Scientist: An arginine juts from a helix of our target, a molluscan nuclear receptor domain-containing protein, with hydrophobic side chains beside it.

The target sequence is: MATDIVTAERPVNCKKSDAVCLVCGDRASGKHYGVLSCDGCRGFFKRSIRRNLDYVCKESGACVVDIARRNQCQACRFRKCLDMKMNKDGE

The starting antibody Fv is: VH: QVQLVESGPGRVKPSQTLSLTCTVSGDSVSKGFVYNNWIRQPAGKELEWIGRIFSASLTDYNPSLKSRVTISVDRSKNEFSLTLNSVTAADTAVYFCGREEPLESSLYWGQGTLVTVSS VL: AIQMTQSPSTLSASVGDRVTITCRASQDIRSFFAWYQQKPGKAPKLLIYDASKLQSGVPTRFSGSGSGTEFTLTISSLQPDDFASYYCQQTYSAYTFGRGTKVEIK

Modelled complex:
Amino acid sequence: MATDIVTAERPVNCKKSDAVCLVCGDRASGKHYGVLSCDGCRGFFKRSIRRNLDYVCKESGACVVDIARRNQCQACRFRKCLDMKMNKDGE
Amino acid sequence: QVQLVESGPGRVKPSQTLSLTCTVSGDSVSKGFVYNNWIRQPAGKELEWIGRIFSASLTDYNPSLKSRVTISVDRSKNEFSLTLNSVTAADTAVYFCGREEPLESSLYWGQGTLVTVSS
Amino acid sequence: AIQMTQSPSTLSASVGDRVTITCRASQDIRSFFAWYQQKPGKAPKLLIYDASKLQSGVPTRFSGSGSGTEFTLTISSLQPDDFASYYCQQTYSAYTFGRGTKVEIK
């Protein structure tokens, strides 16, 4: 189950309110790689693209990516990073 | 430059399996940041996304086709493939393969191949 | 599935005209949206990605705008090469396309 409907917080009109990581739902520390994200997903994405890692999902490709489970499947987490449009050309 | 070429039969009988292959040249079919897609277009109608495979492992399928579709990668031939089971006349269309490279903001399409489902 | 309602279905125009095509999504898709051009017998060509970003090699007379549920493709001064069909696509989830707009010579 790839990127179905994303339940992320309101992205555009969310001024100084509680910003939410679009990948995992944790508290966002800012916009990283063009996407509101937490420091954990920022670091994960950075390592993934820098090391050119090819992750494999050991389940069915539909692992939940939330605060509690984001470290359980690197493949599903990275796919969600890309589906949320994280990109090295983002600030 | 990356190029995509579809191949497979132009005609398939009803109830049989449609199998198509997309041959990728100019880059690896399965580098870790690639979505390999199949899209089809019936004559005079809108495009319909069939599904995609991320790298070589994670698949996402159009829910309306999911029960009949398999997409896979053959790294040794640098190809990715579509299998669509139990075809009917409604599956007659031009089939395109597509390669998304999100980190490069790149999208490549094959030229398309017509598949006709008929007796 | 997210439905994409594209209008108009057919548009007659002359060279030099400003052409506007719209697409509405059945739910908020932020800017996960693209525009394609397709000529008969050819694969679609990506024009605009992320709602407003111009793909490399696409003429600057093409522009895209919108976010959320409403999106617009504008051709500022129609050229002979622009007579084609245009399709919108949401890239938010299980990709879906609009029914297309055929831009014909008046």

Numbering runs sequentially along each chain. How do the two meet?

Colleague: That arginine, target Arg79, lies against heavy-chain Tyr35, Phe54 and Leu58. The third heavy-chain loop covers target Leu82 and Asn87, while the light chain meets target Met84 and Lys85. Every structure and outcome here is computed, and none is measured.

Scientist: The first trial combines heavy-chain p.Thr59Gly with light-chain p.Arg30Leu. What happens?

Colleague: Computed binding stays about level, so the starting design remains the incumbent, our best so far. Heavy-chain position 59 only grazes target Arg79 either way. Light-chain Arg30 brushes target Pro11, Leu22 and Met84, and leucine finds no lasting partner, so little seems at stake.

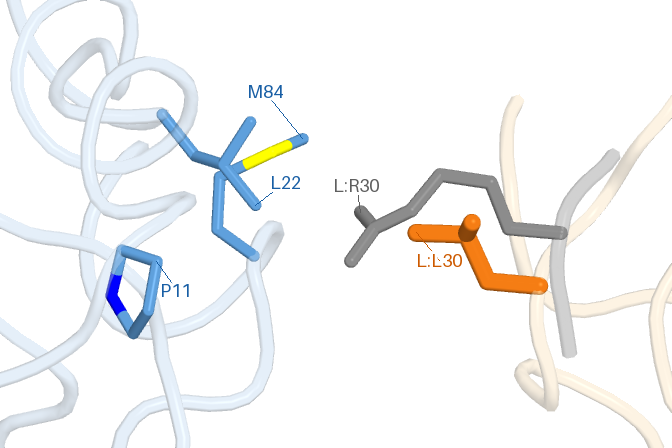
Light-chain p.Arg30Leu, with the old side chain gray, the new one orange, and target Pro11, Leu22 and Met84 blue. The close-ups each come from a single predicted structure, whose polar contacts are dashed; the text goes by what most predictions agree on, which may be fewer bonds.

Scientist: What about heavy-chain p.Gly32Lys/p.Leu58Met with light-chain p.Ser31Phe/p.Phe32Leu?

Colleague: Predicted affinity rises, and all four changes carry forward. Heavy-chain Lys32 supplies a side chain where glycine has none, hydrogen-bonding to the target's Asn52 backbone and resting on its Asp54. Heavy-chain Met58 trades target Cys76 for Gly61. Light-chain Phe31 adds contact with target Lys85, while light-chain Leu32 keeps its predecessor's partners. The gains presumably outweigh losses such as heavy-chain Asp60's salt bridge to target Arg79, but no single change can take the credit.

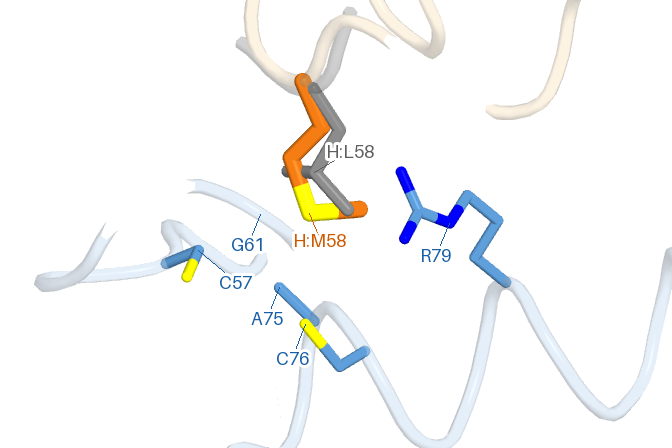
Heavy-chain p.Leu58Met beside target Cys57, Gly61, Ala75, Cys76 and Arg79.

Scientist: And heavy-chain p.Phe54Glu/p.Leu103Asp/p.Glu104Gln with light-chain p.Arg30Asp?

Colleague: By the model, this is far less likely to bind than the incumbent. No reliable pose emerges, so the new contacts are unknown. Heavy-chain Phe54 and Leu103 cover target Ile49, Phe78 and Leu82 between them, and burying acids on that greasy surface is plausibly costly.

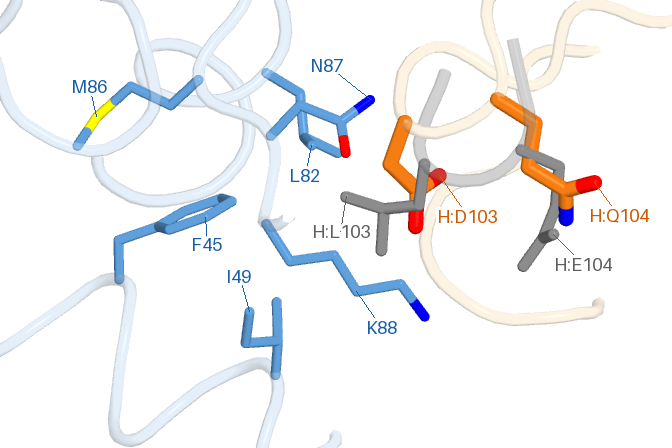
Heavy-chain p.Leu103Asp/p.Glu104Gln, superimposed on the earlier pose, near target Ile49, Leu82, Asn87 and Lys88.

Scientist: How does heavy-chain p.Leu107Tyr fare?

Colleague: Predicted affinity is essentially unchanged, and the incumbent stays. This third-loop leucine has no stable contact, and even the larger tyrosine only skims target Lys85.

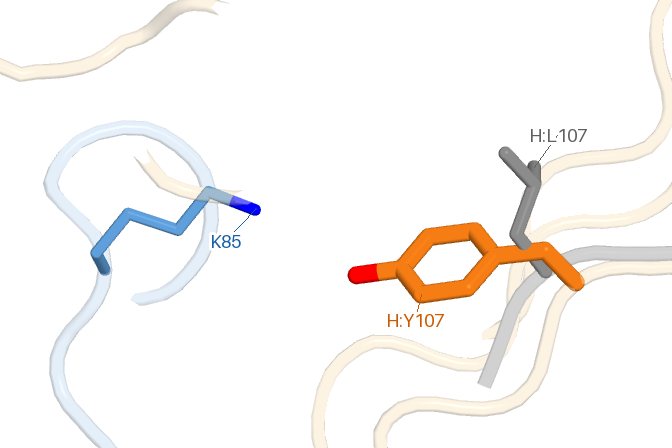
Heavy-chain p.Leu107Tyr with target Lys85.

Scientist: What comes of heavy-chain p.Leu103Pro with light-chain p.Tyr92His?

Colleague: Computed binding goes down, so neither is kept. The proline gains a backbone hydrogen bond to target Lys85 but gives up leucine's contacts with target Ile49 and Leu82. Neighbouring heavy-chain Pro102 also loses its backbone bond to target Asn87. The light-chain change removes only a faint touch on target Met84, so I suspect the proline, though this trial does not isolate it.

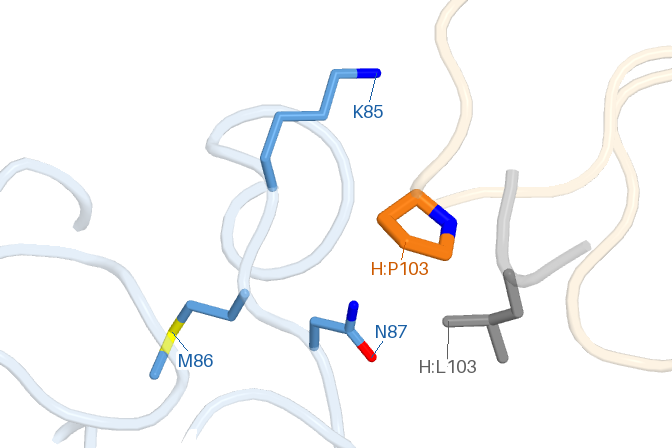
Heavy-chain p.Leu103Pro, with the old binder superimposed on the new pose, near target Lys85, Met86 and Asn87.

Scientist: And heavy-chain p.Phe54Asp/p.Pro102His?

Colleague: Predicted affinity falls steeply, and the incumbent stands. The phenylalanine lies across target Phe78, Arg79 and Leu82, whereas the short, charged aspartate holds none of them. The histidine keeps proline's contact with target Leu82 but lacks its backbone bond to target Asn87. Either loss could contribute.

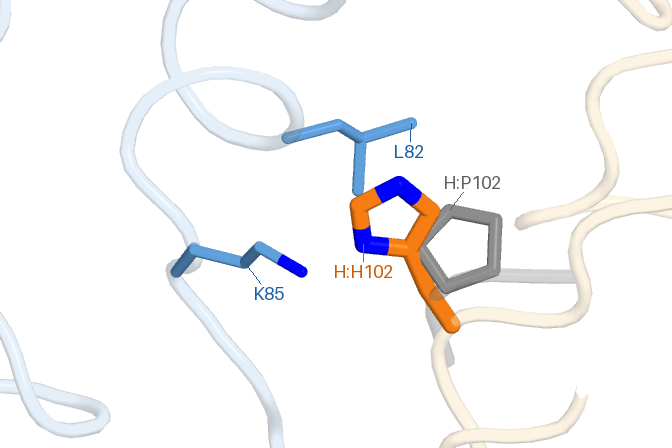
Heavy-chain p.Pro102His beside target Leu82 and Lys85.

Scientist: What does heavy-chain p.Phe54Ile do alone?

Colleague: It makes the design less likely to bind, by the model, so phenylalanine stays. Isoleucine still meets target Arg79 but misses Phe78 and Leu82. Being hydrophobic is apparently insufficient, and the broad ring seems necessary to span this face of the helix.

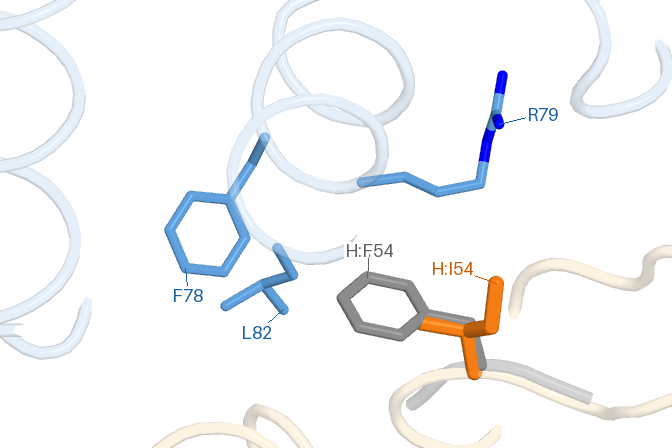
Heavy-chain p.Phe54Ile facing target Phe78, Arg79 and Leu82.

Scientist: What about heavy-chain p.Phe33His, in the first loop?

Colleague: Computed binding goes up, giving a new incumbent. Phenylalanine simply rests against target Asn52 and Phe78. Histidine keeps a ring on target Phe78 and adds a hydrogen bond to the target's Leu53 backbone. A polar ring probably suits this boundary between a hydrophobic patch and exposed loop backbone.

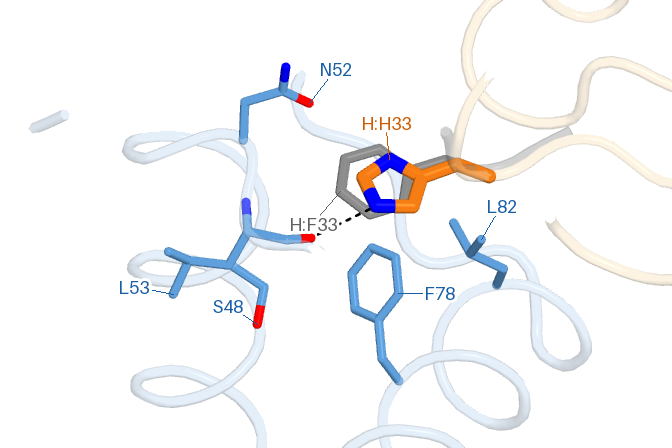
Heavy-chain p.Phe33His among target Asn52, Leu53 and Phe78.

Scientist: And heavy-chain p.Phe54Gln?

Colleague: Predicted affinity falls, and the change is dropped. Phenylalanine sits against target Arg79 and Leu82 in this incumbent, while glutamine hardly reaches either. A flexible amide seems a poor substitute for a flat, nonpolar surface.

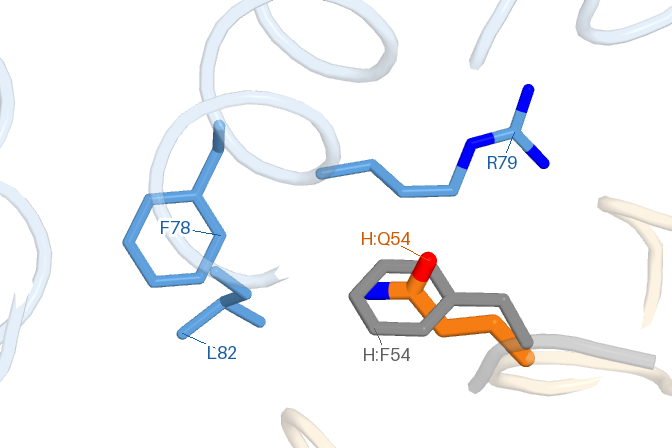
Heavy-chain p.Phe54Gln beside target Phe78, Arg79 and Leu82.

Scientist: How about heavy-chain p.His33Arg/p.Met58Glu with light-chain p.Phe31Glu/p.Leu32Glu?

Colleague: Computed binding goes down sharply, leaving the incumbent in place. The variant has no trustworthy pose, so new contacts cannot explain it. All four changes put charges where side chains lie against the target, and stripping water from those charges may be expensive.

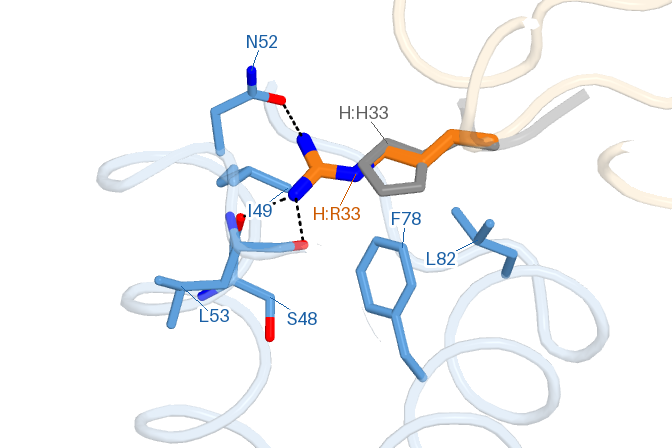
Heavy-chain p.His33Arg with target Asn52, Leu53, Phe78 and Leu82.

Scientist: What happens with heavy-chain p.Tyr35Arg?

Colleague: The model finds it much less likely to bind, so it is discarded. Tyrosine leans on target Arg79 and hydrogen-bonds to target Asp83. Arginine forms a salt bridge with that aspartate and shifts onto target Leu82, which heavy-chain Phe54 stops contacting. The bridge apparently cannot repay the lost packing, and another positive charge near target Arg79 may add to the cost.

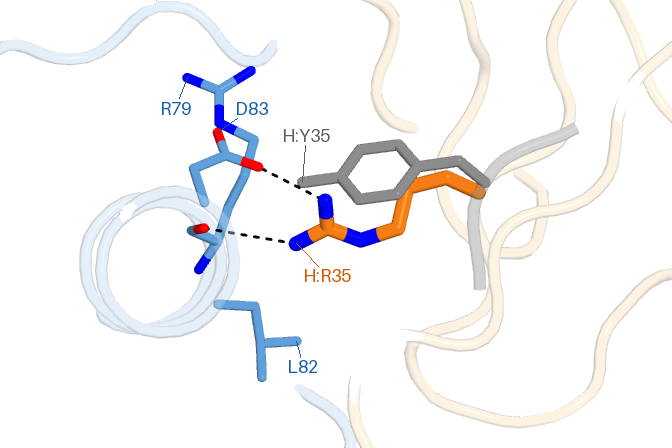
Heavy-chain p.Tyr35Arg near target Arg79, Leu82 and Asp83.

Scientist: And heavy-chain p.Tyr35Phe/p.Ser105Arg?

Colleague: Predicted affinity rises, and both join the incumbent. Phenylalanine keeps the ring against target Arg79 while shedding the hydroxyl bond to target Asp83. Where serine only grazes target Asn87, the long arginine reaches target Asp89 for a salt bridge, although light-chain Asp50 loses its bridge to target Lys85. The trial cannot divide the credit.

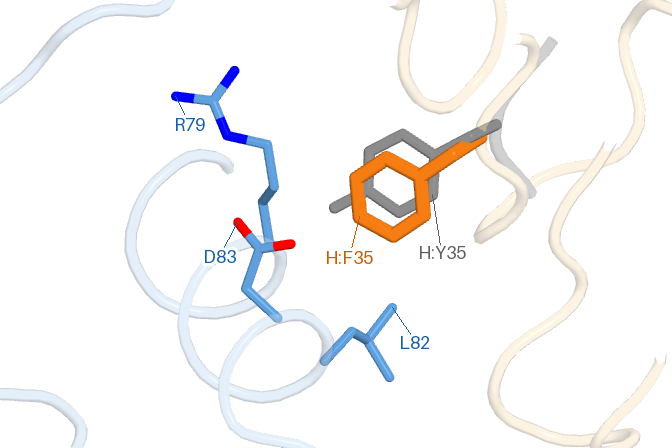
Heavy-chain p.Tyr35Phe near target Arg79, Leu82 and Asp83.

Scientist: What follows from heavy-chain p.Ala56Glu/p.Arg105Asn?

Colleague: Computed binding holds roughly steady, so the incumbent remains. Heavy-chain position 56 has no lasting contact either way. Asparagine gives up the bridge to target Asp89, but light-chain Asp50 regains its bridge and heavy-chain Ser55 bonds to target Asp54. These polar contacts may offset one another.

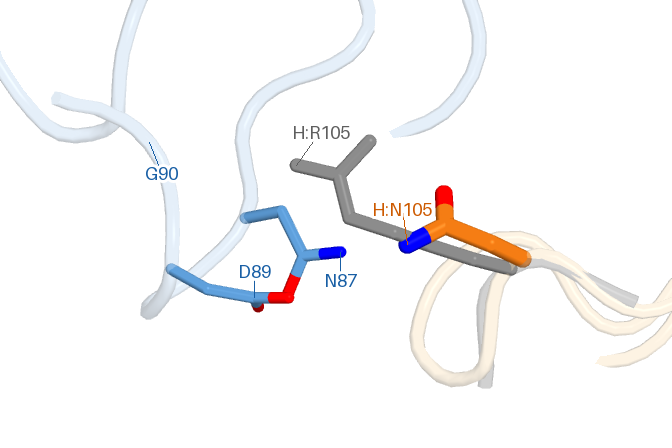
Heavy-chain p.Arg105Asn beside target Asn87, Asp89 and Gly90.

Scientist: What about heavy-chain p.His33Lys/p.Phe35Arg/p.Arg105Asn with light-chain p.Arg30Ile?

Colleague: Predicted affinity falls a long way, and nothing carries forward. The lysine keeps the bond to the target's Leu53 backbone and adds one to its Asn52. The isoleucine preserves contact with target Leu22, and the asparagine loses the bridge to target Asp89. Heavy-chain Arg35 again trades packing on target Arg79 for a bridge to Asp83, and its earlier result alone makes it the likeliest cause.

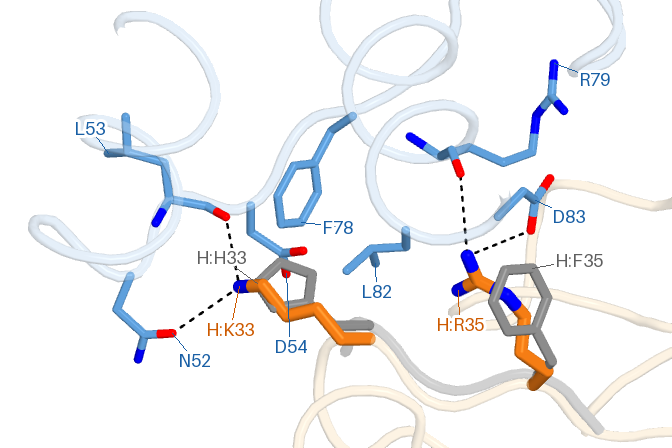
Heavy-chain p.His33Lys/p.Phe35Arg among target Asn52, Leu53, Phe78, Arg79 and Asp83.

Scientist: And heavy-chain p.His33Thr/p.Phe54Glu?

Colleague: That is far less likely to bind, by the model, and the incumbent holds. Threonine loses the bond to target Leu53 and scarcely reaches Phe78. Glutamate forms a salt bridge with target Arg79, but abandons the target's Phe78 and Leu82 and sits near its like-charged Asp83. Heavy-chain Lys32 and Phe35 lose contacts too. Once more, a charge pair seems unable to replace ring packing.

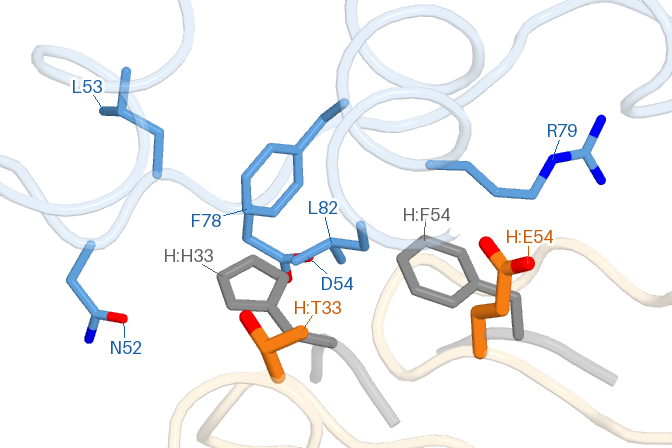
Heavy-chain p.His33Thr/p.Phe54Glu with target Asn52, Leu53, Phe78, Arg79 and Leu82.

Scientist: How does heavy-chain p.Lys32Arg/p.Arg105Lys with light-chain p.Asp50Gly/p.Tyr92Lys fare?

Colleague: Computed binding goes down, so these are set aside. Heavy-chain Arg32 keeps lysine's contacts and adds a salt bridge to target Asp54, and heavy-chain Lys105 still pairs with target Asp89. The glycine loses a marginal touch on target Lys85, while light-chain position 92 still brushes target Met84. The contacts do not explain the decline.

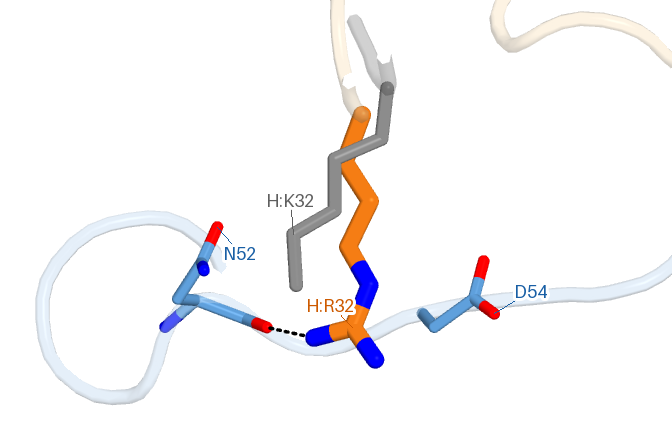
Heavy-chain p.Lys32Arg beside target Asn52 and Asp54.

Scientist: Which design is best overall?

Colleague: The one carrying heavy-chain p.Gly32Lys/p.Phe33His/p.Tyr35Phe/p.Leu58Met/p.Ser105Arg and light-chain p.Ser31Phe/p.Phe32Leu. Its predicted affinity is far above that of the start, and its interface is modelled with confidence.

Its sequence is: VH: QVQLVESGPGRVKPSQTLSLTCTVSGDSVSKKHVFNNWIRQPAGKELEWIGRIFSASMTDYNPSLKSRVTISVDRSKNEFSLTLNSVTAADTAVYFCGREEPLERSLYWGQGTLVTVSS VL: AIQMTQSPSTLSASVGDRVTITCRASQDIRFLFAWYQQKPGKAPKLLIYDASKLQSGVPTRFSGSGSGTEFTLTISSLQPDDFASYYCQQTYSAYTFGRGTKVEIK

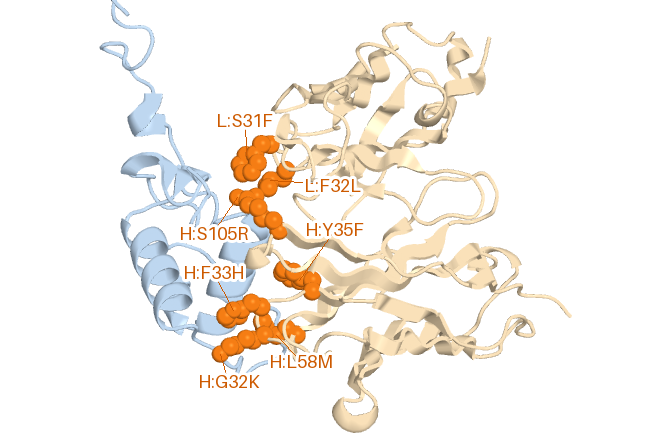
The whole final complex, with the target pale blue, the binder pale orange and side chains that differ from the start as orange spheres.

Scientist: So what does this target want from a binder?

Colleague: The predictions favor rings against the helix bearing target Phe78, Arg79 and Leu82. On the heavy chain, that means phenylalanine at 54, an aromatic at 35, and histidine at 33, which also bonds to the target's Leu53 backbone. Heavy-chain Pro102 and Leu103 help cover the patch, and heavy-chain Arg52 pairs with target Asp83, though no trial tests it.

Around that core, the predictions favor heavy-chain Lys32 and Met58, plus nonpolar light-chain residues at 31 and 32 against target Met84 and Lys85, but only as a group. Heavy-chain Arg105 suits target Asp89 yet appears replaceable. They argue against smaller or polar side chains at heavy-chain 54, arginine at heavy-chain 35, and exchanging core packing for charge, even when a salt bridge results.